The target is Integron from Erythrobacteraceae, possibly a single domain of the protein.

Target sequence: MLAACSQPQEDNAPADTAPVAAPAETVAPAPAAYDGPIPKPIRIGGDGPDFDACSTFAEVAEYDAEGEDKPYVHDAPSTSTKSRDILAAGQGVQICTSENGMSGIVYPGEDQTAADCGTAGPAATEENYTGPCRSGWVEKRFLETIAG

Starting minibinder sequence: QTYTLPGVEMPPDGDWLPALVTDDDDVYEFRPRLAKRKENRYRGYAKWRPAGTDAPWDLAIANAVYKDKRLTITVRN

A model of the two together, with the target as the first chain:
Amino acid sequence: MLAACSQPQEDNAPADTAPVAAPAETVAPAPAAYDGPIPKPIRIGGDGPDFDACSTFAEVAEYDAEGEDKPYVHDAPSTSTKSRDILAAGQGVQICTSENGMSGIVYPGEDQTAADCGTAGPAATEENYTGPCRSGWVEKRFLETIAG
Amino acid sequence: QTYTLPGVEMPPDGDWLPALVTDDDDVYEFRPRLAKRKENRYRGYAKWRPAGTDAPWDLAIANAVYKDKRLTITVRN
């Protein structure tokens, strides 16, 4: 009877006995693999001509600058694509579109202002952003939408 | 930069609050968009351009206090 209780405590370490955890997580479905263009341009004007070309403004949330989990700006709406920039906490960005849990953003680079981007006023049609400011795809979880 | 808008009858509610402001003898179209953070304190952003022009909008994060139908807005550069 008591001999059955001699199993080592390390055998109940959950990591080895856990099923393959990713397939068991059915409530949070794995996103479809991204198979679109790389890089993917940022679409602007999608809300129509009565709205700004990029209709939402957000602030980058606080994050651990010494860690690895950072607001990388990616070439496409997939974290597996190359990053082109890292945003600073408190930085303001315009949100123009979203896809795959990521926001397509436009923001001024060095020596630019938001006025240089041209996205804070209406666009006549939906189009790819080709202006001089920085752009790309960042995970929505790093952005706090401000007013609206 | 800090601007006070008088005659703001309703607390900010996330809609645009268009105004004209004067800064150093220049007049700007000023469009804040603010939502409540705590009692009488508001946060959002503002966009602006020289009044009477089709110039591109500049914009910045904004903080505001609403009291006595006055909205005092500070924009961050």
């Amino acid at each position: 009877m008591l001999a059955a209780c001699s199993q080592p405590q390390e055998d109940n370490a959950p990591a080895d006995t856990a099923p393959v955890a990713a397939p068991a997580e059915t409530v949070a479905p794995a996103p479809a693999a991204y198979d679109g263009p790389i890089p993917k341009p940022i679409r602007i004007g999608g809300d129509g001509p009565d709205f700004d070309a990029c209709s939402t403004f957000a602030e980058v949330a606080e994050y651990d600058a010494e860690g690895e989990d950072k607001p990388y700006v990616h070439d496409a709406p997939s974290t597996s694509t190359k990053s082109r920039d890292i945003l600073a906490a408190g930085q303001g960005v315009q949100i123009c579109t979203s896809e795959n849990g990521m926001s397509g953003i436009v923001y001024p680079g060095e020596d630019q202002t938001a006025a240089d981007c041209g996205t804070a006023g209406p666009a006549a049609t939906e189009e790819n952003y080709t202006g001089p400011c920085r752009s790309g795809w960042v995970e929505k979880r790093f952005l706090e939408t401000i007013a609206g | 930069q800090t601007y006070t808008l008088p005659g703001v009858e309703m607390p900010p509610d996330g809609d645009w609050l268009p105004a004209l402001v004067t800064d150093d003898d220049d007049v700007y179209e000023f469009r804040p968009r603010l939502a409540k953070r705590k009692e009488n304190r508001y946060r959002g952003y503002a966009k602006w351009r020289p009044a009477g022009t089709d110039a591109p909008w500049d914009l910045a994060i904004a903080n505001a206090v609403y009291k006595d139908k006055r909205l005092t807005i500070t924009v961050r550069n």

All structures and changes in binding described here are computed by a model that evaluates predicted interfaces, and none is measured.

Trial 1, L34F+K47R, is strongly disfavored by the calculation. Binder K47, on strand 5, forms a salt bridge with target D52 and a hydrogen bond to the target backbone at A120. Arginine keeps the bridge but loses the hydrogen bond, perhaps because its broad, flat tip fits less well than lysine's compact amine. On binder strand 3, L34 grazes target A147, while F34 makes no lasting contact. The starting sequence remains the working design.

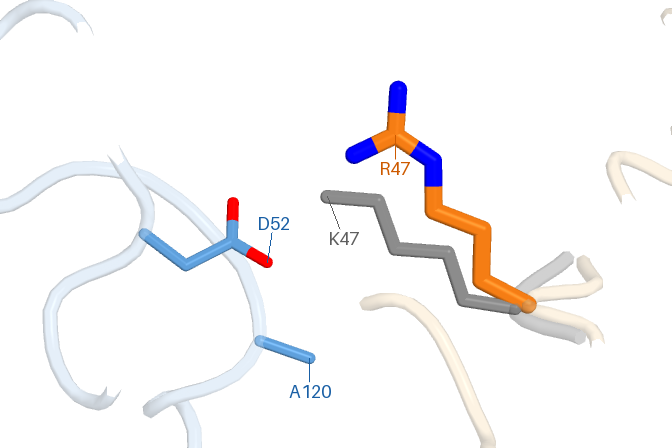
Binder edit K47R near target D52 and A120, with the old side chain gray, the new one orange and target residues blue. In every panel, a dashed line is a polar contact in that particular model; the text counts only contacts that most of the models share.

In trial 2, R33E+A35R ranks lower than the working design. Both binder positions lie on strand 3, against A147 at the target's C-terminal end. R35 keeps that contact, while E33 moves to target G148. Reversing one charge and adding a long charged side chain yields no salt bridge, so there may be little to repay the change. Neither edit is kept.

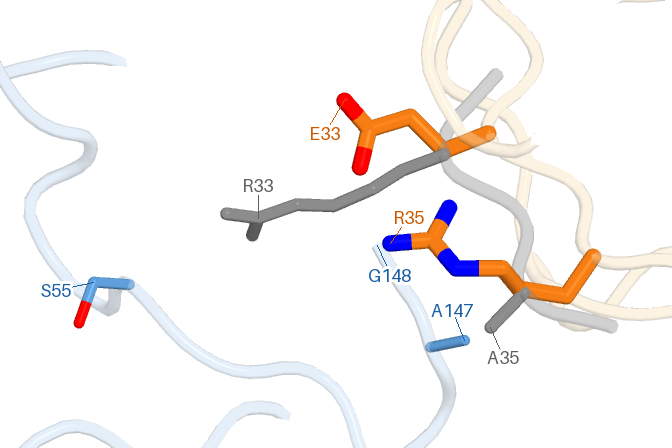
Binder edits R33E+A35R with target S55, A147 and G148.

Trial 3, D58Q+I61K, is predicted to destabilize the complex substantially. On binder strand 6, I61 rests against target F57, E59 and I146. Lysine gains a salt bridge to E59 but gives up F57, probably a poor exchange for a branched hydrocarbon against an aromatic ring. Binder Q58 still touches target A115 but lacks the hydrogen bond that D58 makes to the A114 backbone. The pair is dropped.

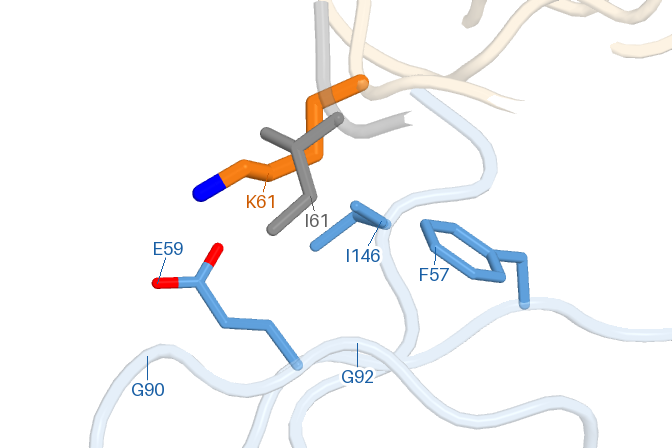
Binder edit I61K with target F57, E59 and I146.

P32V+I61K, trial 4, also ranks far lower and is discarded. The model cannot place this binder reliably, so its contacts are unknown. Binder P32, on strand 3, has no lasting target contact to lose, though replacing a proline could affect the fold. Lysine at 61 is common to this trial and the previous one, which suggests that the site prefers a nonpolar residue.

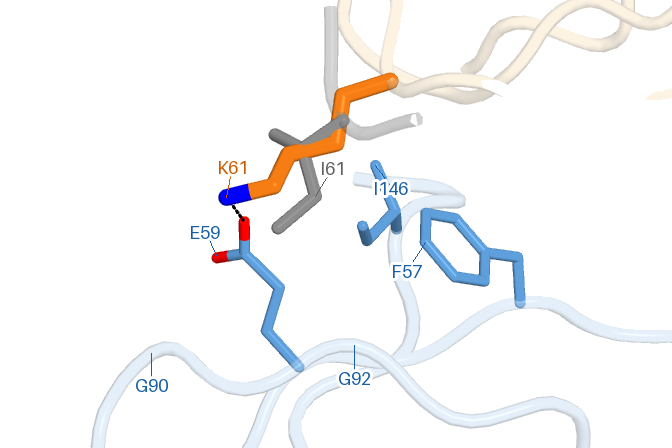
Binder edit I61K beside target F57, E59 and I146.

The calculation heavily disfavors trial 5, R43K+I61E, and leaves its binding mode uncertain. In the working design, R43 on binder strand 4 forms a salt bridge with target E59. Lysine preserves that charge, but glutamate at 61 would bring an acid close to E59 and to the nonpolar target residues F57 and I146. Repulsion and poor burial are plausible causes, and the working design stands.

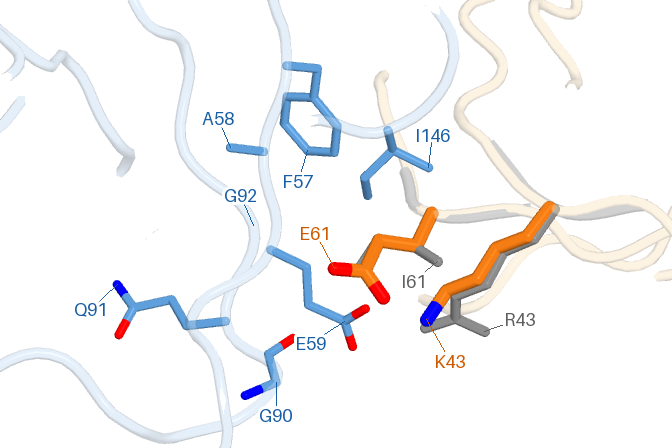
Binder edits R43K+I61E laid onto the earlier design's pose, with target F57, E59 and I146.

Trial 6 combines R33L+A35G and ranks far below the working design, with no dependable placement on the target. Both original binder residues touch target A147. Glycine removes the methyl group at 35 and tends to loosen a strand, while leucine shortens the reach at 33 and removes its charge. Either could matter, and neither is retained.

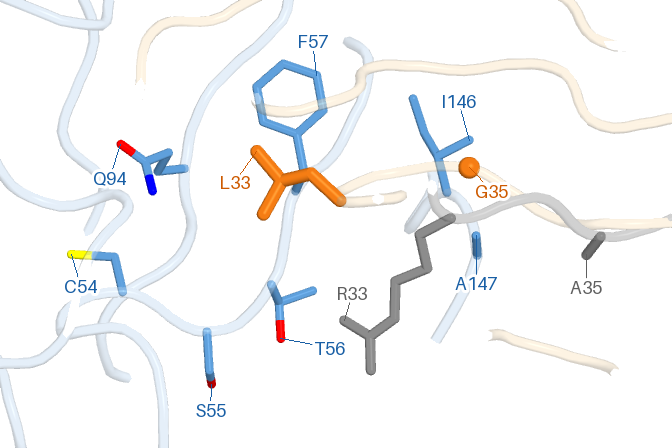
Binder edits R33L+A35G laid onto the earlier design's pose, with target S55, F57, I146 and A147.

For trial 7, K47Y+P56M, a large destabilization is predicted, and the docking is uncertain. Tyrosine cannot replace the salt bridge from binder K47 to target D52. Methionine also removes the rigid ring of binder P56, a loop residue that sits against A115 in a target helix. The loss of charge and the looser loop are both possible explanations. The edits are set aside.

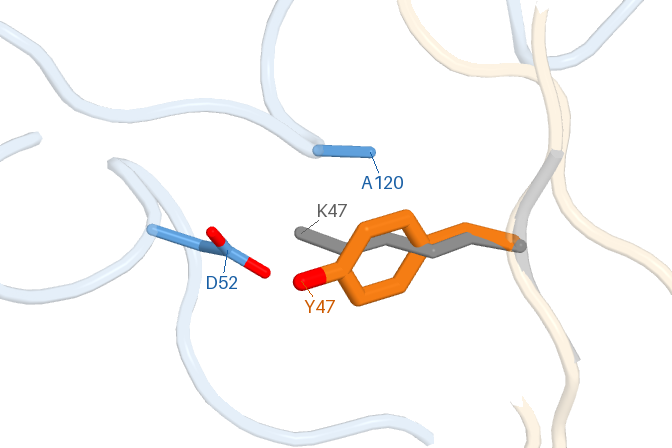
Binder edit K47Y laid onto the earlier design's pose, with target D52 and A120.

Trial 8, I61V+R76H, is disfavored. The smaller valine keeps target F57 and I146 but no longer reaches E59. Binder R76, in a loop, forms a salt bridge with target E59 and a hydrogen bond to the G90 backbone, and the shorter, mostly neutral histidine makes neither. The binder shifts on the target, consistent with a weakened hold around E59. The working design is unchanged.

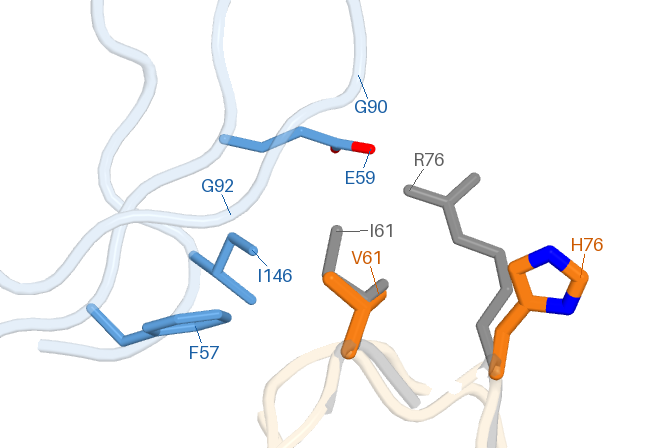
Binder edits I61V+R76H with target F57, E59, G90 and I146.

A35M+D58I ranks much lower in trial 9, and the model finds no trustworthy arrangement for the complex. An isoleucine side chain cannot make the hydrogen bond from binder D58 to the backbone of target A114. Methionine may also crowd the spot where binder A35 meets target A147. Both edits are dropped.

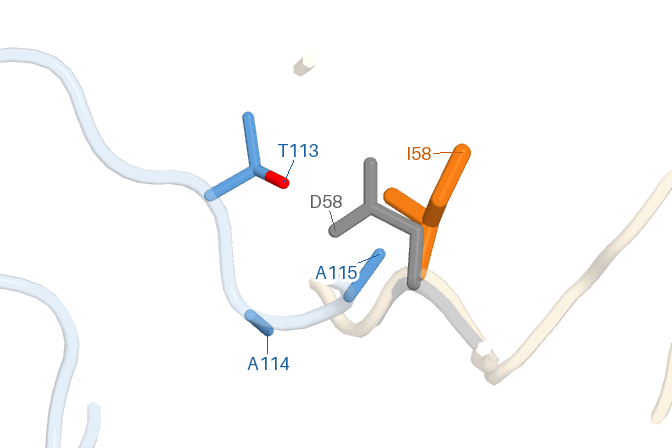
Binder edit D58I laid onto the earlier design's pose, with target T113, A114 and A115.

Trial 10, L34W+D58Q, is strongly disfavored, again without a reliable placement. Binder L34 only brushes target A147, so a bulky tryptophan might disturb the binder itself more than the interface. Glutamine at 58 lacked the hydrogen bond to target A114 in trial 3, but its share of this result cannot be separated. Neither edit is adopted.

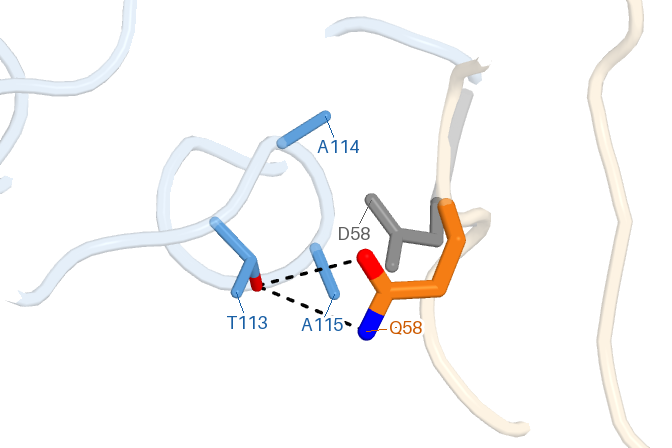
Binder edit D58Q with target T113, A114 and A115.

In trial 11, W16Y+L59I is predicted to stabilize the complex. On binder strand 6, L59 lies against target F57, Q94 and A114. Isoleucine keeps F57 and Q94 and exchanges A114 for A120. Its branching near the backbone suits a strand and may fit this largely nonpolar patch better. In a binder loop, W16 skims target D52, and Y16 shows no steady contact at this stage. Both edits enter the working design.

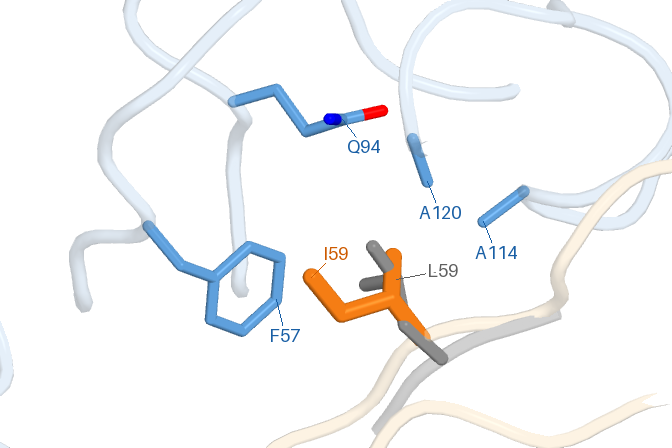
Binder edit L59I with target F57, Q94, A114 and A120.

Trial 12, M10E+I73V, ranks higher and becomes the working design. Neither binder position, 10 in a loop or 73 on strand 7, has a lasting target contact before or after. Elsewhere, binder R33 gains a contact with target I146, and binder D58 loses its hydrogen bond to target A114, which is evidently dispensable here. The contacts do not clearly explain the gain.

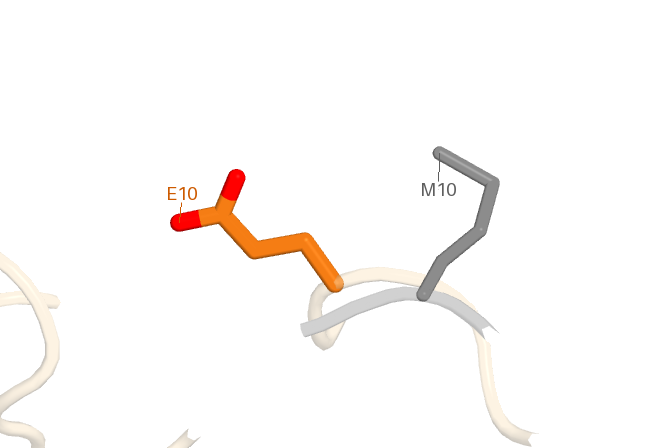
Binder edit M10E, with no target residue close enough to be drawn.

The calculation disfavors trial 13, R33G+R43D, by a wide margin. Glycine removes the contact between binder 33 and target I146. Aspartate at 43 loses the salt bridge to target E59 and probably repels it. The binder shifts, with its Y45 reaching target G148 and its D58 regaining the hydrogen bond to target A114, but these do not compensate. The pair is discarded.

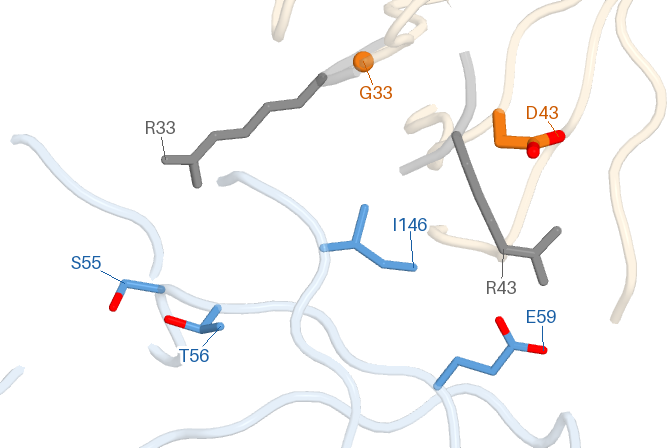
Binder edits R33G+R43D with target S55, E59 and I146.

Trial 14, Y45F+A60G, leaves the ranking essentially unchanged. On binder strand 5, Y45 now lies against target F57 and I146. Phenylalanine keeps F57 and trades I146 for A147, suggesting that the ring matters more than the hydroxyl. Binder position 60, on strand 6, only grazes target F57 as either alanine or glycine. With no clear gain, the working design keeps Y45 and A60.

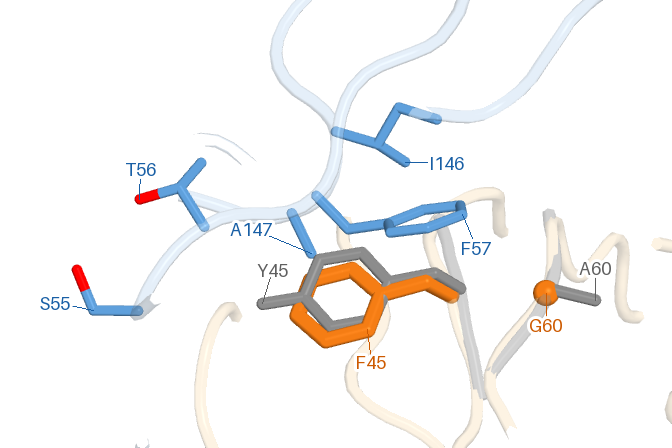
Binder edits Y45F+A60G with target F57, I146 and A147.

A35R+D58H, trial 15, is predicted to destabilize the complex. Binder A35 now sits against target I146, whereas arginine makes only glancing contacts with I146, A147 and G148. A small methyl group seems to fit this nonpolar tail better than a long charged chain. Histidine at 58 keeps the contact with target A115, so its contribution is unclear. Neither edit is carried forward.

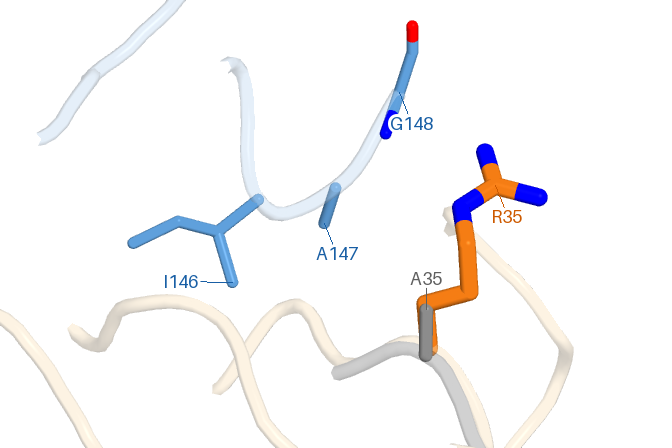
Binder edit A35R with target I146, A147 and G148.

Trial 16, R43Y+W57F, is favored by the calculation. Binder Y43 replaces the salt bridge to target E59 with a hydrogen bond and also rests against target E144. Tyrosine offers both a donor and a broad ring, so a positive charge is apparently unnecessary here. In the binder loop, F57 keeps the contact with target A120 using a smaller ring than tryptophan. Binder R37, on strand 3, also gains a hydrogen bond to the backbone of target T145. Both edits join the working design.

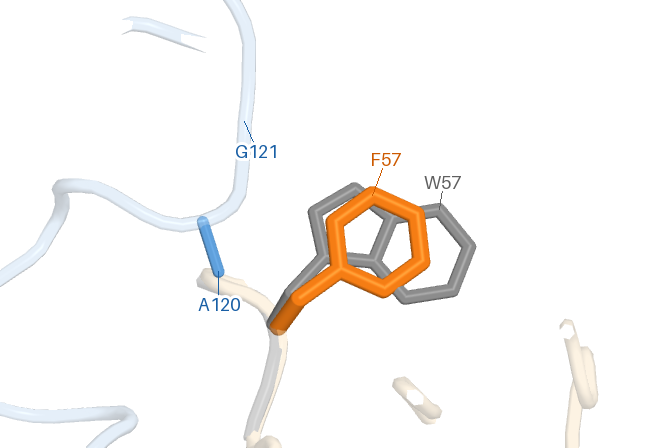
Binder edit W57F with target A120 and G121.

In trial 17, K47L+I59R ranks far lower, and the model cannot settle on how it binds. Leucine can make neither the salt bridge to target D52 nor the hydrogen bond to the A120 backbone. Arginine at 59 would push a charge into the patch formed by target F57, Q94 and A120. Both edits appear to mismatch their surroundings, and both are dropped.

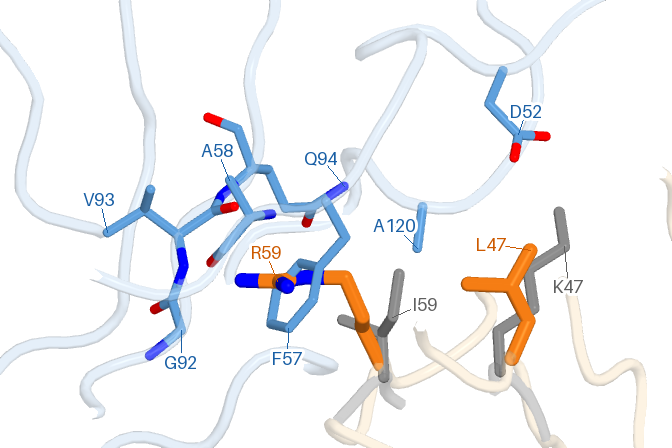
Binder edits K47L+I59R laid onto the earlier design's pose, with target D52, F57, Q94 and A120.

Trial 18, Y16R+R33L, is predicted to destabilize the complex greatly. In the working design, binder Y16 now donates a hydrogen bond to target D52. Arginine makes no steady contact despite its complementary charge. Binder L33 touches target G148 instead of I146, and binder R37 loses its hydrogen bond to target T145. Although binder Y43 picks up target I146, the losses appear to dominate, and the edits are not kept.

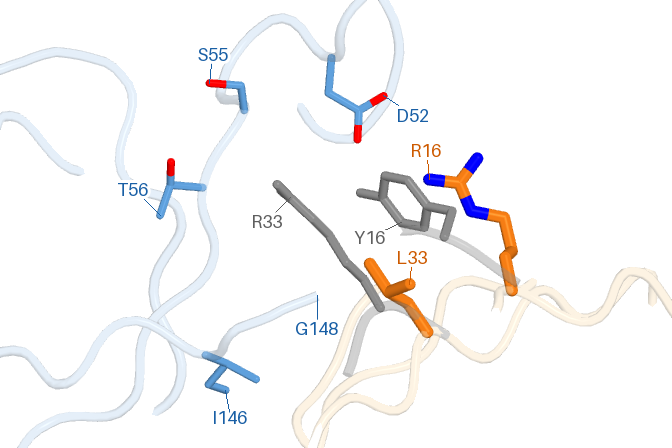
Binder edits Y16R+R33L with target D52, I146 and G148.

The best design overall comes from trial 16 and carries M10E+W16Y+R43Y+W57F+L59I+I73V. It ranks far higher than the start, and its interface is predicted with confidence.

Final sequence: QTYTLPGVEEPPDGDYLPALVTDDDDVYEFRPRLAKRKENRYYGYAKWRPAGTDAPFDIAIANAVYKDKRLTVTVRN

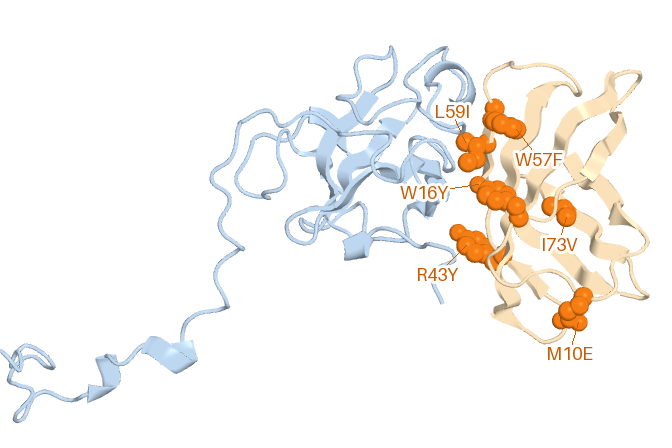
The whole final complex, with the target pale blue, the binder pale orange and side chains that differ from the start as orange spheres.

Because every trial pairs its edits, preferences at single positions are inferences. The predictions favor a nonpolar center over target F57, made from an aromatic ring at binder 45 and isoleucines at 59 and 61. Beside it, binder P56, F57 and D58 cover the small target residues A115 and A120. Along the target's tail, they favor binder R33 and a small A35 against I146, with R37 bonding to the T145 backbone.

At the target's acidic residues, the predictions favor well-placed hydrogen bond donors. Target D52 pairs with binder K47, which also reaches the A120 backbone, and with Y16. Target E59 pairs with binder R76 and Y43. The calculation disfavors variants that put a charge at binder 59 or 61, an acid facing target E59, or a larger residue at binder 34 or 35. Every tested variant replacing binder R33, K47, D58 or R76 also ranks lower, so the predictions favor keeping them.